# Designing a minibinder for a bacterial pyrimidine/purine nucleoside phosphorylase

Target sequence: MAERIQGVDVAMLGNIYLDGKVQSRSVFFADGSRKTLGVMLPGEYFFDVGDREVMEITAGAFEVQLPGETAWKPFPAGTSFELPPNTKYGIRCAEISQYLCSYYK

Starting binder, 71 residues: GRELDFDLPFGKSYREYLAEVKEIYRELEARGREPSYYALIKEFARRNGVSESELENNQDFQNILMRVLGR

Predicted starting complex, target first:
């Protein structure tokens, strides 16, 4: 179980959305890929997806309404899900929860 | 793409704002600068004659930023 990402550049400025309810830090790998390490405060959110994403849950737990679905599915820490490009999804958490998001073109 | 107009005081559609944010993103990259949340907000505000606070408090604009930058 890796507790650190190694060998990356870290953005000095974070990404602060929705009055701080969603916040993340970009990290850049040697191969040119980018991920974000993020935190969500308790709440229910609906997002548009640009590029394809993989969301890995690193702390706490989320419930997720995957694109095209009406049900909310649980994703505790240690689980992951994929988001197709140009879709919409819902995500919610009852406690502060954290994730690593990977972006693919 | 999503076809939405939204209530910004600037009279542009969601598509037009998304396209402009993507353009600013590319321009910042071309100049060797990281297209951060703050850089996009500052430049968009400057180009459209609006305050950064208005953009920070507009959920539809925030959703555009998160679509472009991810979360």
């Amino acid at each position: 179980m890796a507790e650190r990402i190694q060998g990356v550049d870290v953005a000095m400025l974070g990404n602060i959305y929705l009055d701080g309810k969603v916040q993340s830090r970009s990290v850049f790998f040697a191969d040119g890929s980018r991920k974000t390490l993020g935190v969500m405060l308790p709440g229910e959110y609906f997002f548009d997806v640009g590029d394809r994403e993989v969301m890995e849950i690193t702390a706490g737990a989320f419930e997720v309404q995957l694109p095209g679905e009406t049900a909310w599915k649980p994703f505790p820490a240690g689980t992951s899900f994929e988001l197709p490009p140009n879709t919409k999804y819902g995500i919610r958490c009852a406690e502060i929860s954290q994730y690593l998001c990977s972006y693919y073109k | 793409g999503r076809e939405l107009d939204f209530d910004l005081p600037f009279g542009k559609s969601y598509r037009e704002y998304l396209a402009e944010v993507k353009e600013i993103y590319r321009e910042l990259e071309a100049r060797g600068r990281e297209p951060s949340y703050y850089a996009l907000i500052k430049e968009f505000a400057r180009r459209n004659g609006v305050s950064e606070s208005e953009l920070e408090n507009n959920q539809d604009f925030q959703n555009i930023l998160m679509r472009v930058l991810g979360r």

The site was formed mainly by the target's strands. Binder helix 2 lay against the target's Leu13 to Tyr17, with binder Tyr37 hydrogen-bonded to the Ile16 backbone. Helix 4 ran past the target's Tyr17, Leu18, Phe47 and Asp48, and the binder's tail reached a pocket around target Tyr99 and Tyr103.

Every structure and binding outcome described here was computed, and none was measured. Each design was built on the running best and compared with it.

## Helix 4 and the tail

The first design tried Q62I, and predicted binding held roughly steady. Binder Gln62 had hydrogen-bonded to the backbone of target Leu18, whereas isoleucine rested against Tyr17. Binder Met66 also lost touch with Leu18. The new nonpolar contact may have offset these losses, but the starting design remained the running best.

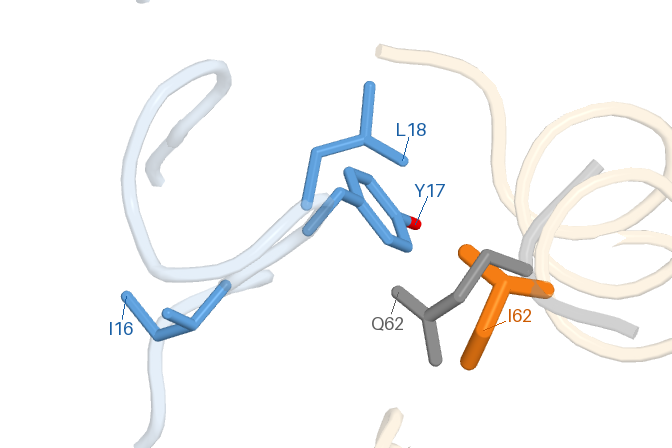
Q62I beside target Ile16, Tyr17 and Leu18, with the old side chain gray, the new one orange and target residues blue. Each close-up shows one of several predicted models, with close polar atoms joined by dashes; the discussion ignores those that don't recur across predictions.

With L65R, the binder's predicted hold loosened sharply. Binder Leu65 had only grazed target Tyr17, and the arginine variant could not be placed reliably. The original contact did little to explain so large a loss, though a charge might have disturbed the binder's own packing.

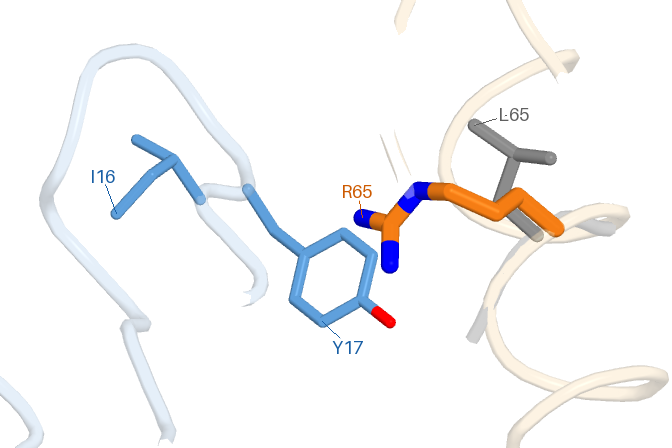
L65R laid onto the earlier design's pose, near target Ile16 and Tyr17.

The R71P mutant was expected to bind more avidly, and it became the running best. Binder Arg71 had formed a salt bridge with target Glu53, hydrogen-bonded to Tyr89 and lain against Phe47, Tyr89 and Tyr99. Proline instead nestled against Glu53, Tyr99, Cys101 and Tyr103. Its backbone kept the hydrogen bonds to Ser24 and Tyr103 and traded Tyr99 for Thr36, while binder Met66 left Leu18. A compact, rigid ring apparently suited this pocket well enough to outweigh the salt bridge.

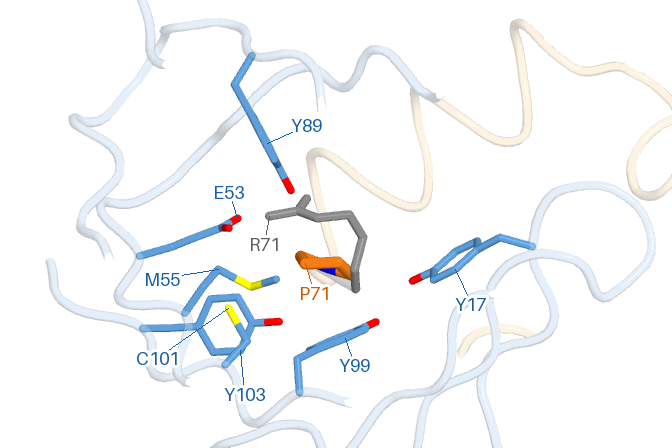
R71P among target Glu53, Tyr89, Tyr99, Cys101 and Tyr103.

When Q62W and R67Y were tried together, modelled binding dropped steeply. Binder Gln62 had bonded to the target's Leu18 backbone, and Arg67 had lain against Asp48 while hydrogen-bonding to Asn86. With aromatic rings at both positions, no dependable binding geometry emerged, and the blame could not be divided.

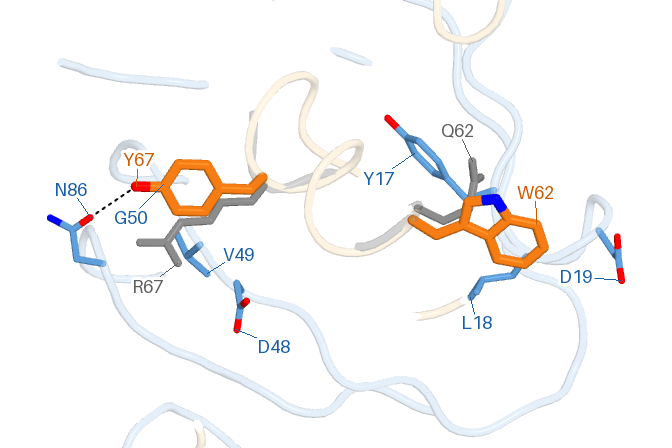
Q62W and R67Y near target Tyr17, Leu18, Asp48 and Asn86.

With P71F, the computed hold became far weaker. Proline had fitted against target Tyr99, Cys101 and Tyr103, but the phenylalanine variant had no trustworthy pose. The pocket had accepted a long, flexible arginine, so the likely problem was the shape of a broad ring on a less constrained backbone.

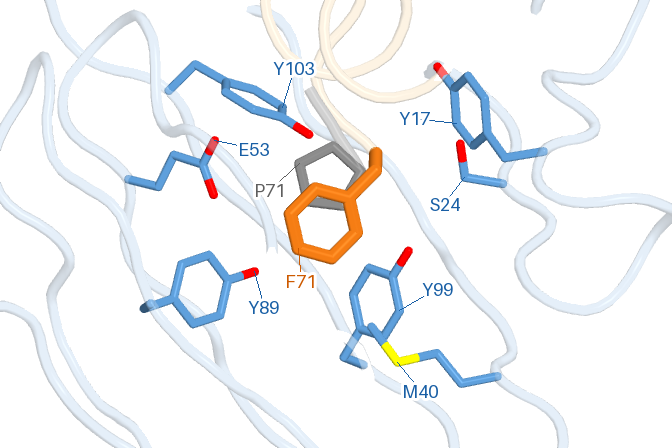
P71F near target Ser24, Glu53, Tyr89, Tyr99 and Tyr103.

The Y37F, Q59E, P71L mutant was predicted to bind less avidly. Binder Phe37 still covered target Asn15, Ile16 and Tyr17, but lacked the hydroxyl to bond to the Ile16 backbone. Position 59 only brushed Leu18, before and after. Leu71 touched Val22, Phe47 and Tyr99, giving up proline's contacts with Thr36, Glu53 and Cys101, while binder Met66 regained Leu18. Either the missing hydroxyl or the rearranged tail could have been costly.

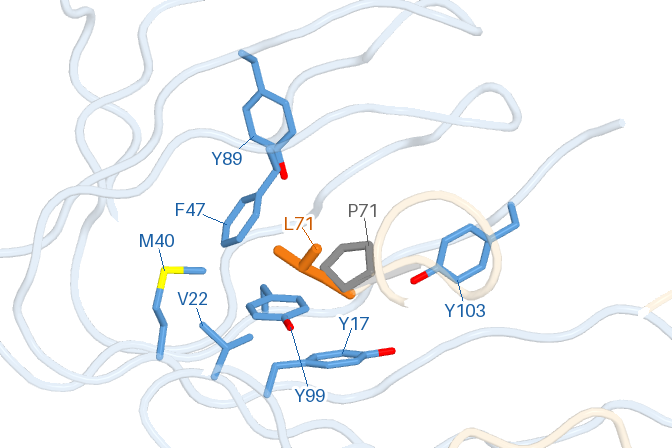
P71L near target Val22, Phe47, Tyr99 and Tyr103.

## The rim, helix 2 and the Leu18 patch

Next came R2D with L65N, and predicted binding fell. Binder Arg2 had skimmed target Asp48 and Lys88, whereas aspartate made no lasting contact. Asn65 grazed Tyr17 as leucine had, but binder Gln62 lost its bond to the Leu18 backbone. A polar residue at 65 may have unsettled helix 4, although its effect was not separated from that of R2D.

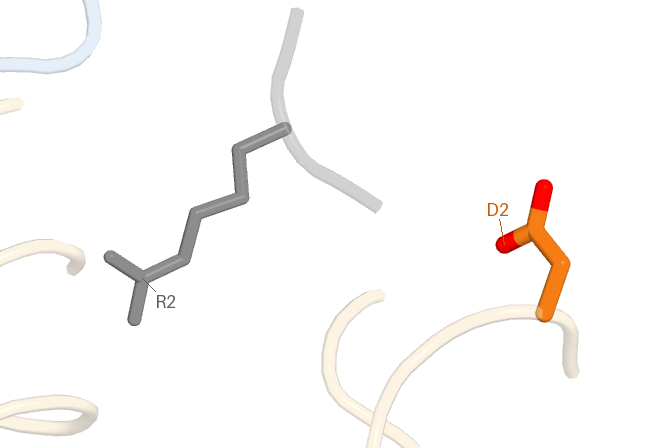
R2D, with the old binder laid onto the new pose and no target residue close enough to draw.

With S36N, Y38F and N63L, the modelled hold tightened, and this design became the running best. Binder Asn36 brushed target Leu13, where serine had made no regular contact. Phe38 kept Leu13 and added Ile16. Leu63 settled against Leu18 and Phe47, which asparagine had hardly reached. Covering these hydrophobic side chains was a plausible source of the gain, but this design alone could not assign credit.

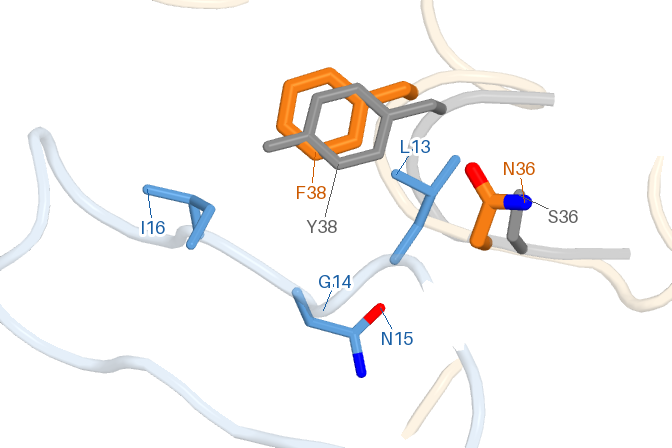
Y38F and S36N beside target Leu13, Gly14, Asn15 and Ile16.

The R2G, Q62W mutant was expected to bind far less avidly. In the running best, binder Arg2 formed a salt bridge with target Asp48, though it also sat near the like charge of Lys88. Glycine merely grazed Lys88. Trp62 lay on Tyr17 and Leu18 without glutamine's backbone bond, and binder Tyr37 lost both its Ile16 bond and its Tyr17 contact. Tryptophan may have crowded Tyr37, but it was never tested alone.

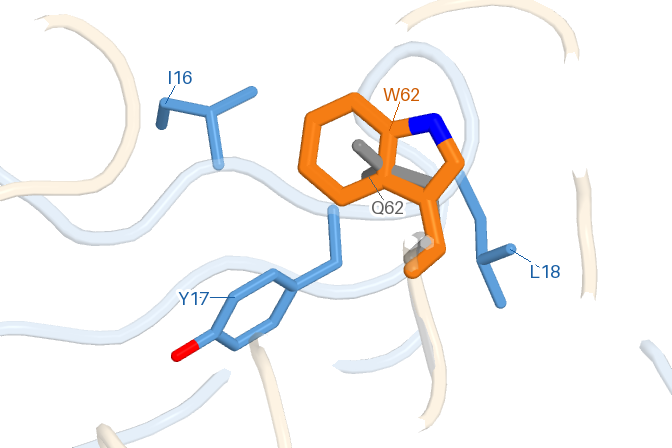
Q62W beside target Ile16, Tyr17 and Leu18.

## Along helix 4

After L69F, binding dropped sharply in the model. Binder residue 69 kept its backbone hydrogen bond to target Arg34, but Arg2 lost its salt bridge with Asp48 and moved from Lys88, and Gln62 lost its bond to Leu18. These distant changes suggested that the larger ring had shifted the binder's seating.

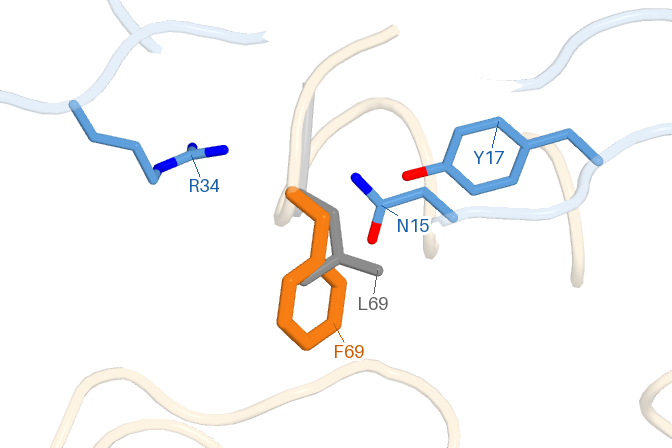
L69F near target Asn15, Tyr17 and Arg34.

With K42R, Q59E and M66A, the predicted hold was essentially unchanged, and the running best stayed. Binder position 42 made no sustained contact with either side chain, and Glu59 touched target Leu18 as glutamine had. Ala66 retained Tyr17 and Phe47 but fell short of Val22, which methionine had reached. Binder Arg2 also moved away from Lys88.

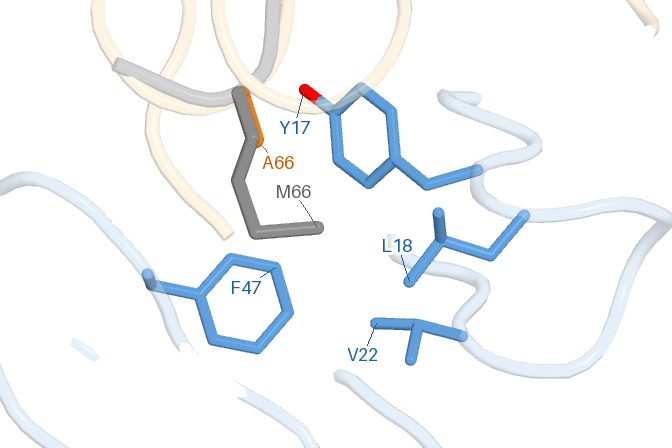
M66A among target Tyr17, Leu18, Val22 and Phe47.

The F38Y, M66A mutant was expected to bind much as the running best did, and was not kept. Binder Tyr38 held target Leu13 but left Ile16, and Ala66 again lost Val22. Neither contact appeared essential, although opposing effects could have cancelled.

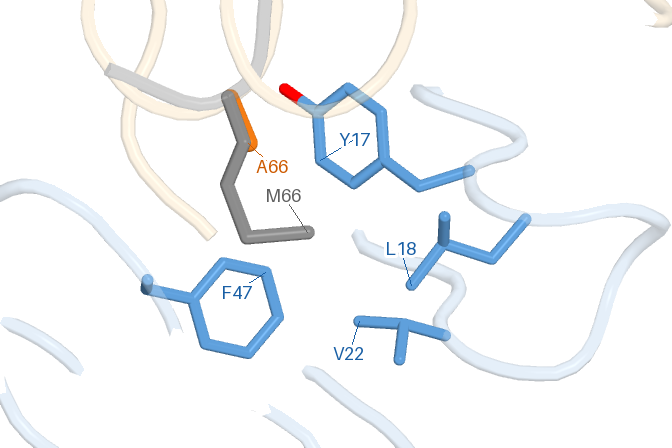
M66A, made alongside F38Y, near target Tyr17, Leu18, Val22 and Phe47.

Q62A was tried alone, and computed binding declined. Binder Gln62 had both touched target Leu18 and bonded to its backbone, while alanine scarcely reached Tyr17 or Leu18. Unlike the earlier isoleucine, it seemed too small to replace the hydrogen bond with packing.

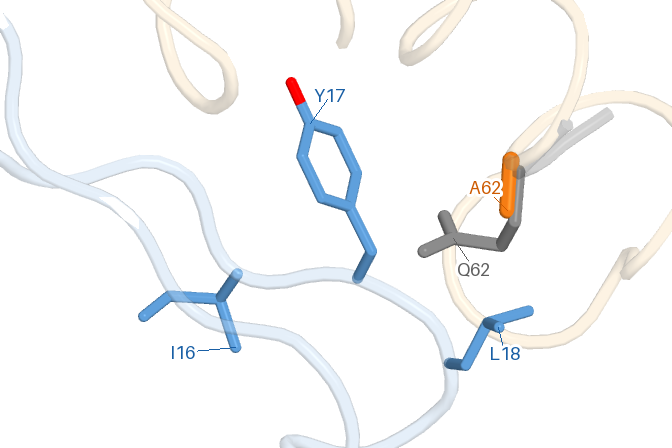
Q62A beside target Ile16, Tyr17 and Leu18.

With L63Q, the modelled hold loosened. Binder Gln63 kept target Phe47 and gained a hydrogen bond to the Phe46 backbone, but let go of Leu18. Binder Met66 picked up Leu18, and Arg2 drew away from Lys88. The new bond apparently did not repay the loss of leucine's nonpolar surface, which supported a role for N63L in the earlier gain.

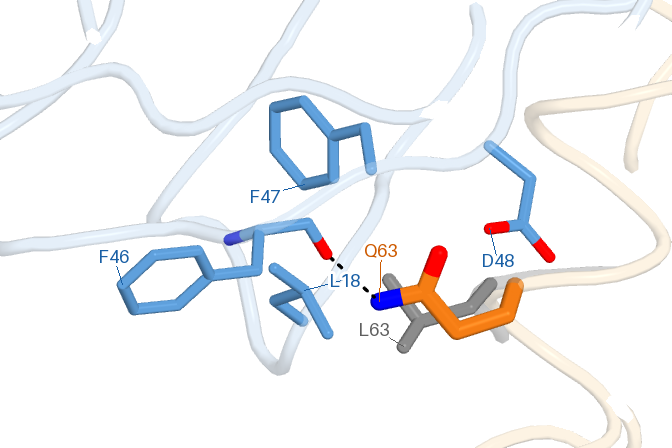
L63Q near target Leu18, Phe46, Phe47 and Asp48.

The Q62N mutant was predicted to bind about as well as the running best, which stayed in place. Binder Asn62 preserved both the contact with target Leu18 and the bond to its backbone. The shorter amide could evidently do the same job.

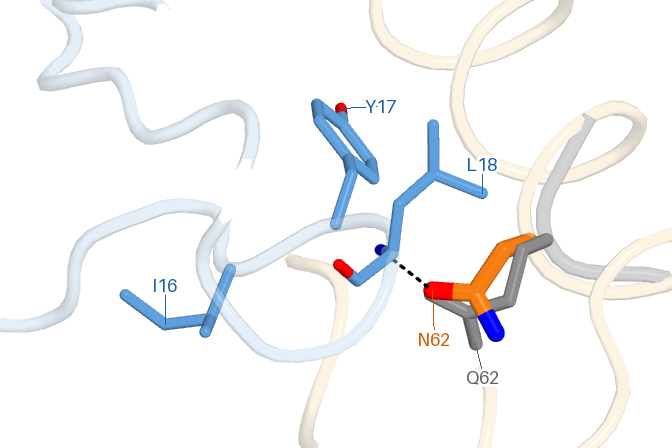
Q62N beside target Ile16, Tyr17 and Leu18.

When R67L was tried, predicted binding fell steeply. Binder Leu67 touched target Asp48 and Gly50 but could not reproduce arginine's hydrogen bond to Asn86, and binder Arg2 again left Lys88. This polar, acidic patch probably needed a positively charged hydrogen-bond donor, which leucine was not.

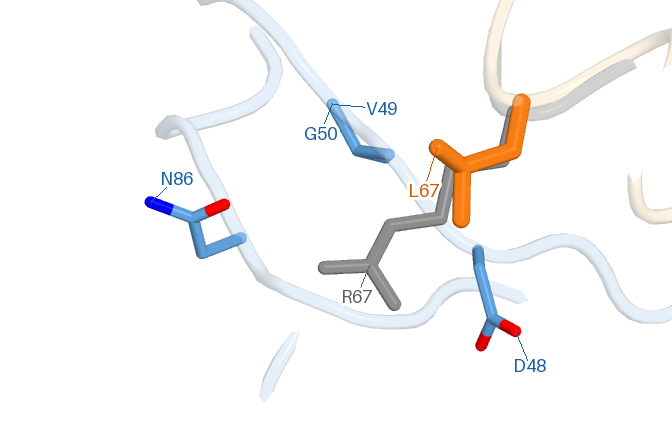
R67L near target Asp48, Val49, Gly50 and Asn86.

## Helix 2 and other positions

With S13T and F38Y, the computed hold tightened, and this design became the running best. Binder position 13 had no persistent target contact as serine or threonine, and Tyr38 kept target Leu13 while losing Ile16. The contacts did not explain the gain. F38Y had brought no net benefit alongside M66A, so an indirect effect of threonine was possible but unproven.

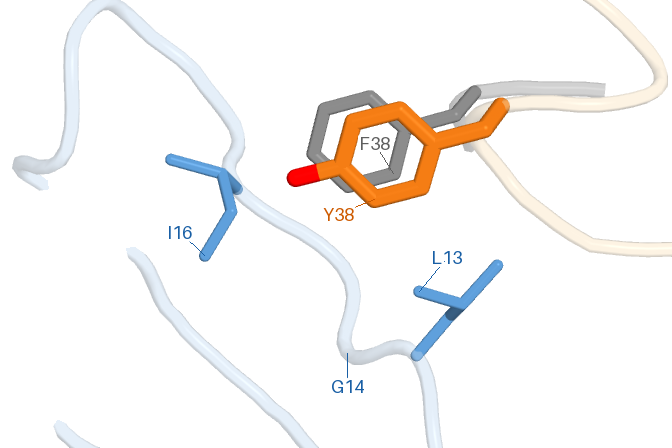
F38Y beside target Leu13, Gly14 and Ile16.

The Y37M, L63N, R67K mutant was expected to bind less avidly. Binder Met37 kept target Asn15 and Ile16 but lost Tyr17 and the bond to the Ile16 backbone. Asn63 only skimmed Phe46 and Phe47, and binder Met66 lost Val22. Lys67 preserved arginine's contacts with Asp48 and Asn86 and added a bond to the Val49 backbone. Positions 37 and 63 were therefore the likelier causes.

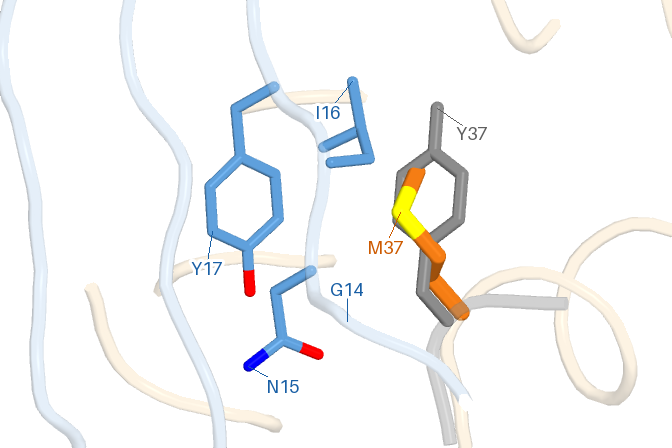
Y37M beside target Gly14, Asn15, Ile16 and Tyr17.

## The whole interface

The best design overall carried S13T, S36N, N63L and R71P, with position 38 back at tyrosine. Its interface was modelled with confidence, and it was predicted to bind far better than the starting binder.

Final sequence: GRELDFDLPFGKTYREYLAEVKEIYRELEARGREPNYYALIKEFARRNGVSESELENNQDFQLILMRVLGP

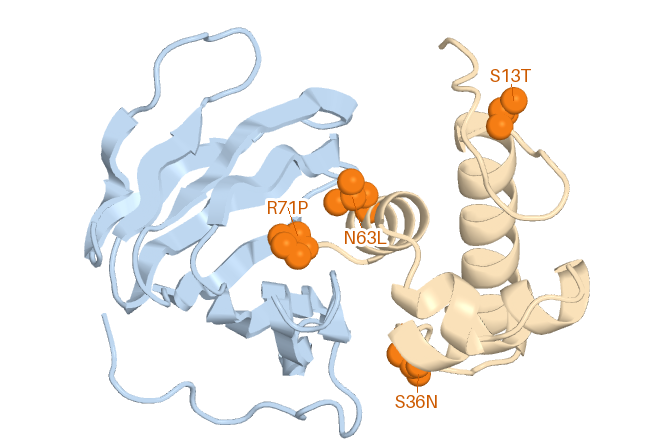
The final complex, with the target pale blue, the binder pale orange and side chains that differ from the start shown as orange spheres.

The predictions favored proline at binder position 71, in the pocket around target Tyr99, Cys101 and Tyr103, and leucine at 63, over Leu18 and Phe47. Position 67 was best served by a positive hydrogen-bond donor facing Asp48 and Asn86. Position 62 accepted an amide bonded to the Leu18 backbone, or isoleucine packed on Tyr17. Tyrosine at 37 supplied both a ring and a bond to the Ile16 backbone, though it was only ever replaced alongside other residues. Positions 38 and 66 appeared more tolerant.

The predictions argued against phenylalanine at 69 or 71, leucine at 67, alanine at 62, and a polar side chain in place of leucine at 63 or 65. Tryptophan at 62 was also suspect, since every design containing it was predicted to bind far more weakly.